# Side-chain replacements in a nanobody against a DUF4406 domain-containing protein

Target, a DUF4406 domain-containing protein: MEEIKRNPLPKLECGMAYLAHPYAPYAPVAKSSKVFAKVFAGEIKEANVEETGDIAYKIMKKYPNLTIISPLHAYSFLEGKNMEETEILRYDFRLLNNCTLLILSGYWRQSKGCMSEYGYAKAKGIRIYEYVDGTLYPLE

Starting nanobody: QLQLVESGGGLVQAGGSMRLSCAASGSLKYYIVGWHRQAPGKQRELVAAIFREKTDYDDSVKGRFTISRDNTKNTVYLQMNSLKVEDTAVYYCARPYGVGGYFAYWGQGTQVTVSS

Computed backbone of the complex, before any changes:
Amino acid sequence: MEEIKRNPLPKLECGMAYLAHPYAPYAPVAKSSKVFAKVFAGEIKEANVEETGDIAYKIMKKYPNLTIISPLHAYSFLEGKNMEETEILRYDFRLLNNCTLLILSGYWRQSKGCMSEYGYAKAKGIRIYEYVDGTLYPLE
Amino acid sequence: QLQLVESGGGLVQAGGSMRLSCAASGSLKYYIVGWHRQAPGKQRELVAAIFREKTDYDDSVKGRFTISRDNTKNTVYLQMNSLKVEDTAVYYCARPYGVGGYFAYWGQGTQVTVSS
């Protein structure tokens, strides 16, 4: 696959950055995917939060003037509560609306939540970046 | 590009044991890893999966096969005991693209042949 042909975010960029990352298991499309998601659902959620934290730390080190907000960490107290997915998403949108950029991380294109945040940011004119191995590239 | 390399296969007599290894060129820390097998003329089937400390097995191998991992070596193992002729297959390790999802990165496979 060809390298990304975009200028990265300047290292001294300031602002509140919303770090989006997949959380829940992906929607199943095959029998093995259903078993995988069902058997390991808790582990997938925990691993997504852990990966998001590691990414956030790497971003903090390379972009010291960004304030990084992870909704997975900021709303971690909601785990185990009986809240509808659409209700949680509304709170995510409120948080994102107070940010100057959206950072998409992980395999976000396969995440319903991340795709929703992407669509919201596009509609609001919030700048969108993608995390690729320590660097933030604008999403074209 | 992530690479997965299986090793440890070969010929073994029924009732015997064998340990397969799957070495990754990158970290497996956040990912499910599955051992699959494909016997001649059959579809590839998932036989064991490991994610963090949790494991799951196909009923045909429960109690005989054990999947484990060593994150410091980026390696996943399949210990196969009480081998049967019907365990004869090419064994593949696989990892999905993301933390969860469909198995997408596959090794080239290692042949296991169980003779009676």

The site is mostly helical. Target Phe36, Val39, Phe40, Ile44 and Ala47 form a hydrophobic surface, bordered by acidic Glu43, Glu46, Glu50, Glu51 and Asp54. The binder's CDR1 reaches the Asp54 end of this surface, CDR2 lies across target Phe40, and CDR3 extends toward target Tyr107.

Numbering is sequential along each chain and follows no antibody scheme. All structures and binding effects are computed, not measured, and may be mistaken. Each variant is compared with the baseline, the best design so far, beginning with the starting nanobody.

## Ala49→Leu + Arg52→Lys

The binder carrying Ala49→Leu + Arg52→Lys is predicted to underperform the baseline. In CDR2, Ala49 rests against target Phe40, while Arg52 contacts target Glu43 and forms a salt bridge with Glu50. The variant cannot be placed reliably on the target, so contacts cannot explain the loss. Neither replacement is kept.

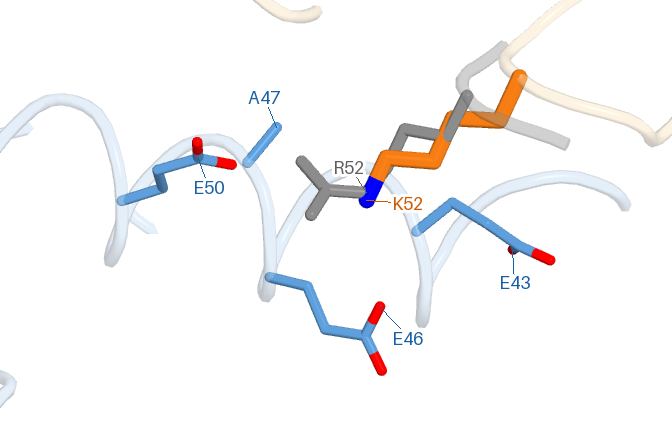
Arg52→Lys near target Glu43, Glu46 and Glu50, with the old side chain gray, the new one orange and target residues blue. These views use one predicted model apiece and draw its polar contacts as dashes; the description keeps to bonds found in a majority of the models.

## Phe51→Ala + Tyr102→Pro

Placed in the baseline, Phe51→Ala + Tyr102→Pro shifts predicted binding favorably. In CDR2, Phe51 covers target Phe40, Glu43, Ile44 and Ala47, whereas alanine reaches only the first two. In CDR3, Tyr102 leans on target Val29, while proline just grazes Tyr26, Pro28 and Val29.

Binder Arg52 gains a salt bridge to target Glu46, and binder Arg52 and Glu53 gain backbone hydrogen bonds to target Glu43. CDR2 may settle differently and proline may stiffen CDR3, but this comparison cannot separate the effects. Both replacements enter the baseline.

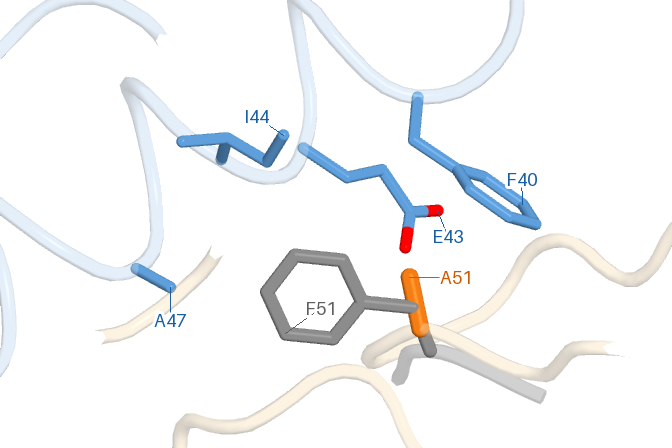
Phe51→Ala beside target Phe40, Glu43, Ile44 and Ala47.

## Tyr97→Glu

In the computational screen, Tyr97→Glu is predicted to leave binding about the same. Tyr97 in CDR3 lies against target Tyr107. Glutamate preserves that contact and adds a hydrogen bond to it, suggesting that the binder does not need a ring here. The baseline retains tyrosine.

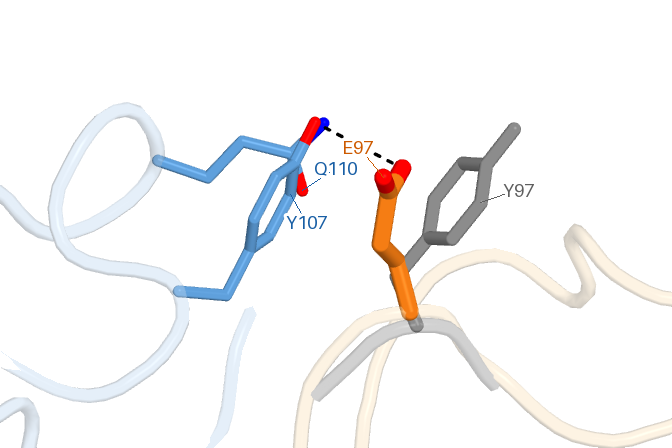
Tyr97→Glu with target Tyr107 and Gln110.

## Pro102→Tyr

In terms of predicted binding, Pro102→Tyr is a step backward. Tyrosine trades proline's light contacts with the target loop for packing against target Ala27, and binder Lys54 loses a backbone hydrogen bond to target Glu43. This reversal isolates a benefit of proline, perhaps from restraining the shape of CDR3. Pro102 stays.

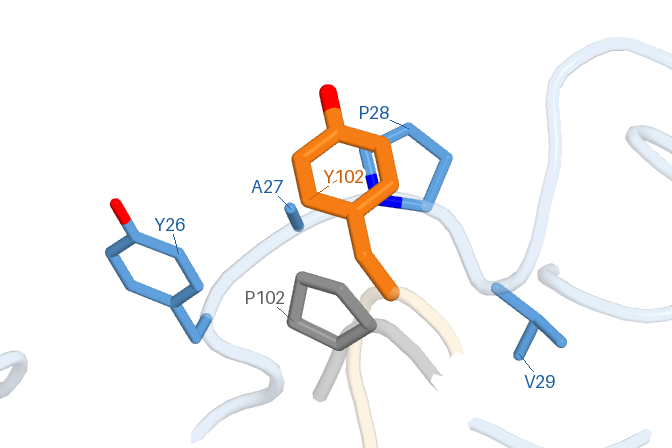
Pro102→Tyr alongside target Tyr26, Ala27, Pro28 and Val29.

## Gly98→Ala + Gly100→Arg

With Gly98→Ala + Gly100→Arg, the binder is expected to fall far short of the baseline. These CDR3 glycines only skim the target, Gly98 at Tyr107 and Gly100 at Ile44. The variant yields no dependable structure, so crowding or backbone strain is only a guess. Both glycines remain.

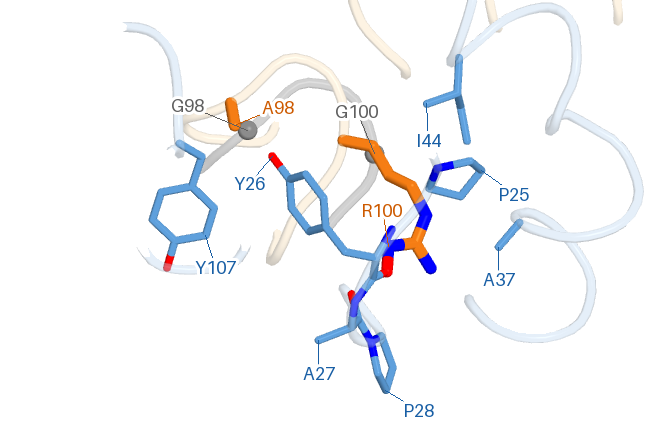
Gly98→Ala + Gly100→Arg among target Tyr26, Pro28, Ile44 and Tyr107.

## Gly98→Leu + Val99→Thr

Introducing Gly98→Leu + Val99→Thr shifts modelled binding sharply for the worse. Leucine meets target Tyr107 more fully than glycine does. However, binder Val99 nestles against target Ile44, Ala47 and Asn48, and threonine holds only Ala47. Binder Lys54 also loses its backbone hydrogen bond to target Glu43. A polar hydroxyl may suit this patch poorly, or leucine may distort CDR3. The pair is dropped.

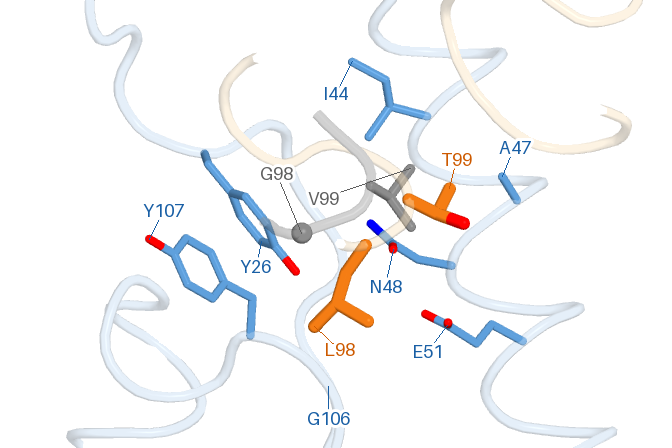
Gly98→Leu + Val99→Thr near target Ile44, Ala47, Asn48 and Tyr107.

## Tyr30→Gly + Glu53→Asp

The screen predicts that Tyr30→Gly + Glu53→Asp greatly weakens binding. Tyr30 in CDR1 lies over target Glu50 and Glu51 and hydrogen-bonds to Asp54. Glu53 in CDR2 makes a backbone hydrogen bond to target Glu43, despite their like charges. Glycine removes the ring and aspartate shortens the acid, but the resulting complex is too uncertain to interpret. The baseline stands.

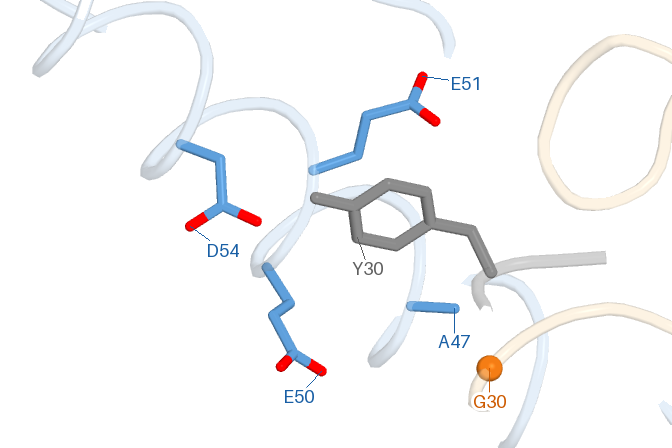
Tyr30→Gly with target Ala47, Glu50, Glu51 and Asp54.

## Tyr30→Thr + Glu53→Asp

For computed binding, Tyr30→Thr + Glu53→Asp is a setback. Threonine merely brushes target Ala47 and Glu50 and lacks tyrosine's hydrogen bond, while binder Asp53 makes no consistent contact. Among other shifts, binder Lys29 loses its salt bridge to target Glu50, and binder Pro102 gains contact with target Tyr107. The penalty is milder than with glycine, so threonine may fill a little of tyrosine's role. Neither replacement is adopted.

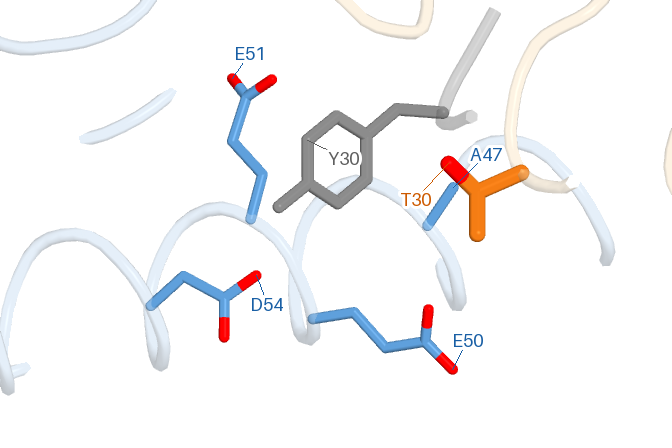
Tyr30→Thr facing target Ala47, Glu50, Glu51 and Asp54.

## Tyr31→Glu + Tyr57→Leu

The binder bearing Tyr31→Glu + Tyr57→Leu is predicted to bind less well than the baseline. Tyr31 in CDR1 hydrogen-bonds to target Glu51, and Tyr57 in CDR2 lightly touches target Phe36. Neither new residue holds a contact, and binder Ile32 slips off target Phe40. The acidic surface may repel the added glutamate, though leucine could also contribute. Both tyrosines stay.

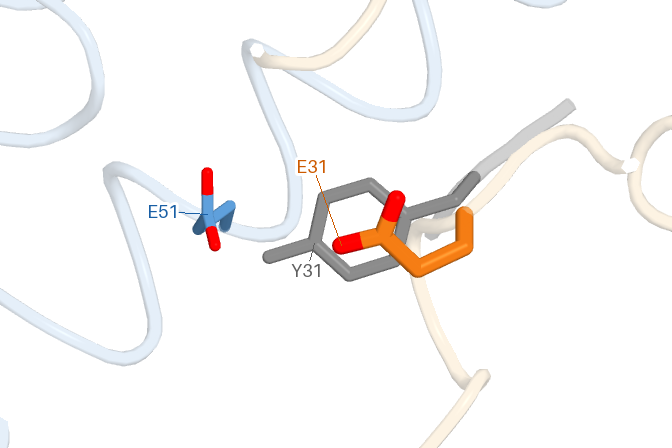
Tyr31→Glu opposite target Glu51.

## Ala51→Leu

Ala51→Leu, placed in the baseline, moves predicted binding in a favorable direction. Leucine keeps alanine's contacts with target Phe40 and Glu43 and extends to Ile44. Binder framework residue Leu46 now meets target Ser32, and binder Arg52 packs against target Glu43.

In exchange, binder Ile32 leaves target Ile44, and the backbone hydrogen bonds from binder Arg52 and Glu53 to target Glu43 disappear. Better hydrophobic filling plausibly outweighs these losses. Leu51 joins the baseline.

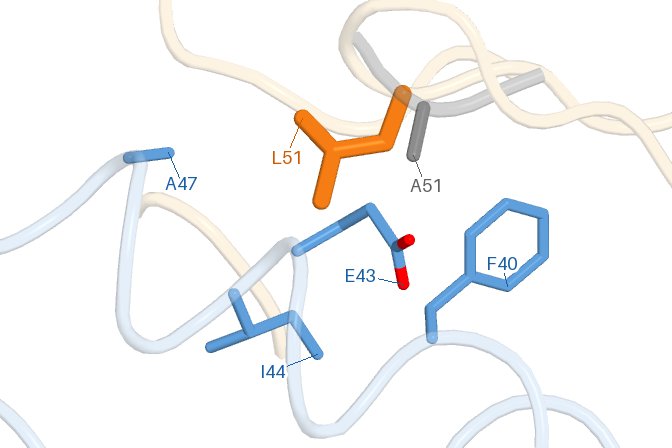
Ala51→Leu beside target Phe40, Glu43, Ile44 and Ala47.

## Gly100→Pro

In the screen, Gly100→Pro is predicted to weaken binding. Glycine sits just within reach of target Tyr26 and Ile44. Proline instead meets target Pro25, while neighboring binder Val99 loses target Ala47 and Asn48. Constraining the backbone here appears to pull CDR3 from the helix, so glycine is retained.

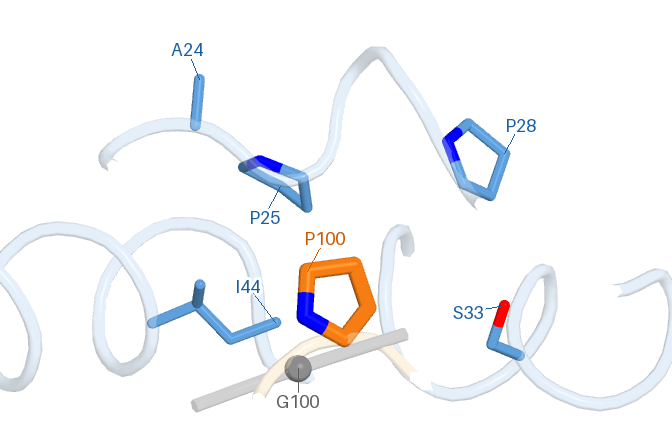
Gly100→Pro near target Pro25, Pro28 and Ile44.

## Tyr30→Gly

In terms of predicted binding, Tyr30→Gly alone is a large step backward. Tyrosine spans target Glu50, Glu51 and Asp54 and hydrogen-bonds to the last, whereas glycine scarcely reaches target Ala47. Binder Lys29 also loses its salt bridge to target Asp54. The ring therefore seems both to supply contact and to position its neighbor. Tyr30 stays.

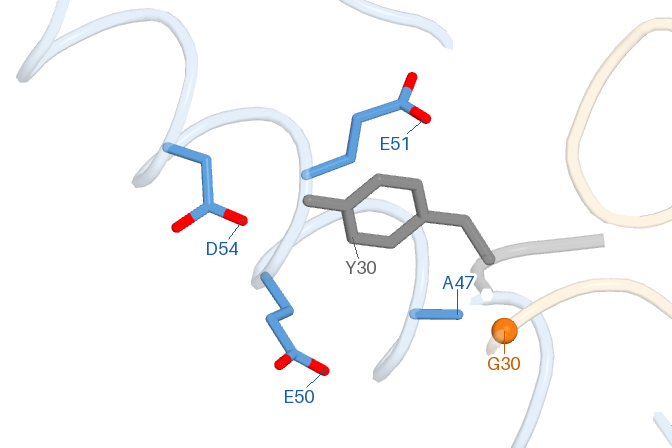
Tyr30→Gly across from target Ala47, Glu50, Glu51 and Asp54.

## Leu51→Asp

The binder carrying Leu51→Asp is predicted to underperform the baseline by a wide margin. Aspartate still touches target Phe40 and Glu43 but gives up Ile44, and binder Tyr31 loses its hydrogen bond to target Glu51. Burying a carboxylate between an aromatic ring and another acid is probably costly, despite a new salt bridge from binder Lys54 to target Glu43. Leucine is kept.

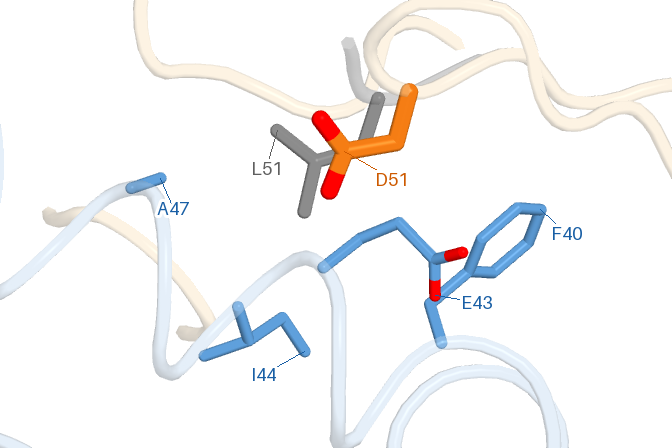
Leu51→Asp among target Phe40, Glu43, Ile44 and Ala47.

## Lys54→Trp + Val99→Leu

Adding Lys54→Trp + Val99→Leu to the baseline causes a strongly unfavorable shift in computed binding. Lys54 in CDR2 runs along target Val39, Phe40 and Glu43 and hydrogen-bonds to the Val39 backbone. Tryptophan picks up target Glu46 but loses Val39 altogether. In CDR3, leucine retains only target Asn48 from valine's contacts. Either larger side chain may fit poorly, and neither is carried forward.

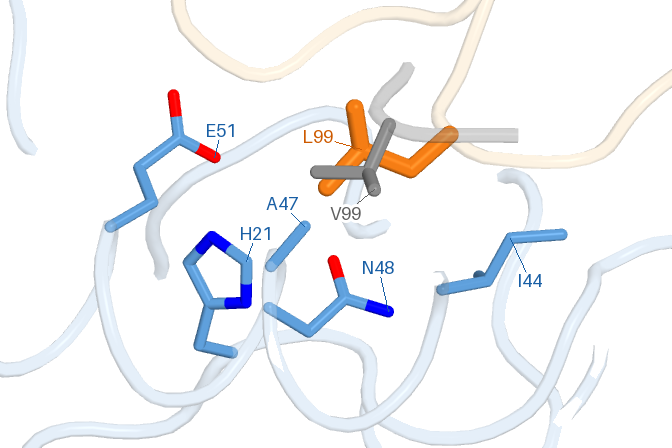
Val99→Leu with target Ile44, Ala47 and Asn48.

## Tyr30→Lys + Arg52→Lys

The screen predicts weaker binding for Tyr30→Lys + Arg52→Lys. Binder Lys30 finds no lasting contact in place of tyrosine's. Binder Lys52 only grazes target Glu50, where arginine bridges both Glu46 and Glu50. Binder Lys29 also loses its salt bridges, and gains such as a backbone hydrogen bond between binder Gly100 and target Tyr26 do not compensate. Positive charge alone seems insufficient on this acidic surface. The baseline is unchanged.

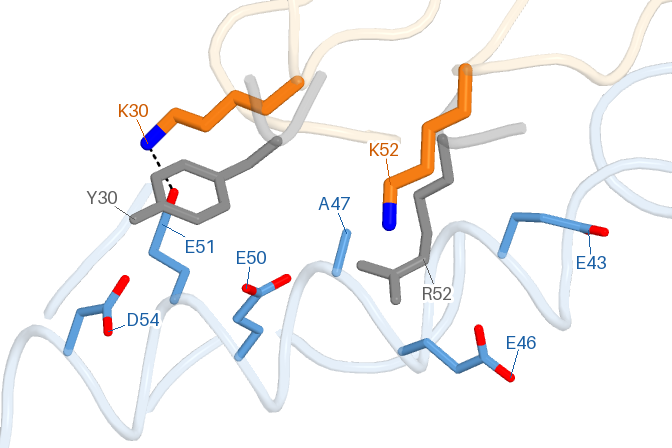
Tyr30→Lys + Arg52→Lys along target Glu43, Glu46, Glu50, Glu51 and Asp54.

## The top-ranked design

The best design carries Phe51→Leu + Tyr102→Pro relative to the start. It is predicted to bind far better, with moderate confidence in the modelled interface.

Final nanobody: QLQLVESGGGLVQAGGSMRLSCAASGSLKYYIVGWHRQAPGKQRELVAAILREKTDYDDSVKGRFTISRDNTKNTVYLQMNSLKVEDTAVYYCARPYGVGGPFAYWGQGTQVTVSS

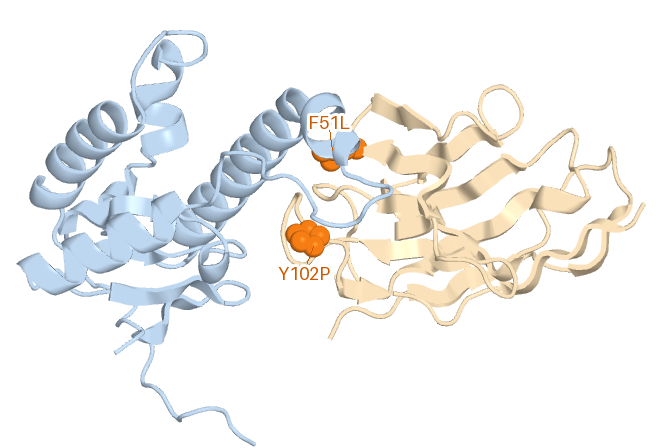
The whole final complex, with the target pale blue, the binder pale orange and the side chains that differ from the start as orange spheres.

## What this target wants from a binder

On the hydrophobic surface, the predictions favor well-fitted nonpolar side chains. At binder position 51, against target Phe40 and Ile44, leucine ranks above alanine and far above aspartate, though it is never compared with phenylalanine in isolation. Binder Val99 covers target Ile44, Ala47 and Asn48.

Along the acidic border, they favor reach and hydrogen bonding. Binder Tyr30 has the clearest support, flanked by the salt bridges of Lys29 and the hydrogen bond of Tyr31. Binder Arg52 pairs with target Glu46 and Glu50, and binder Lys54 holds the target Val39 backbone. The case for binder Tyr31, Arg52, Lys54 and Val99 rests on contacts and paired replacements, and that for Lys29 on contacts alone.

In CDR3, the predictions prefer proline at 102 and glycine at 100, while 97 accepts tyrosine or glutamate. They argue against an acid at 51, stripping the ring from 30 and proline at 100, and more tentatively against enlarging Gly98 or placing an acid at 31.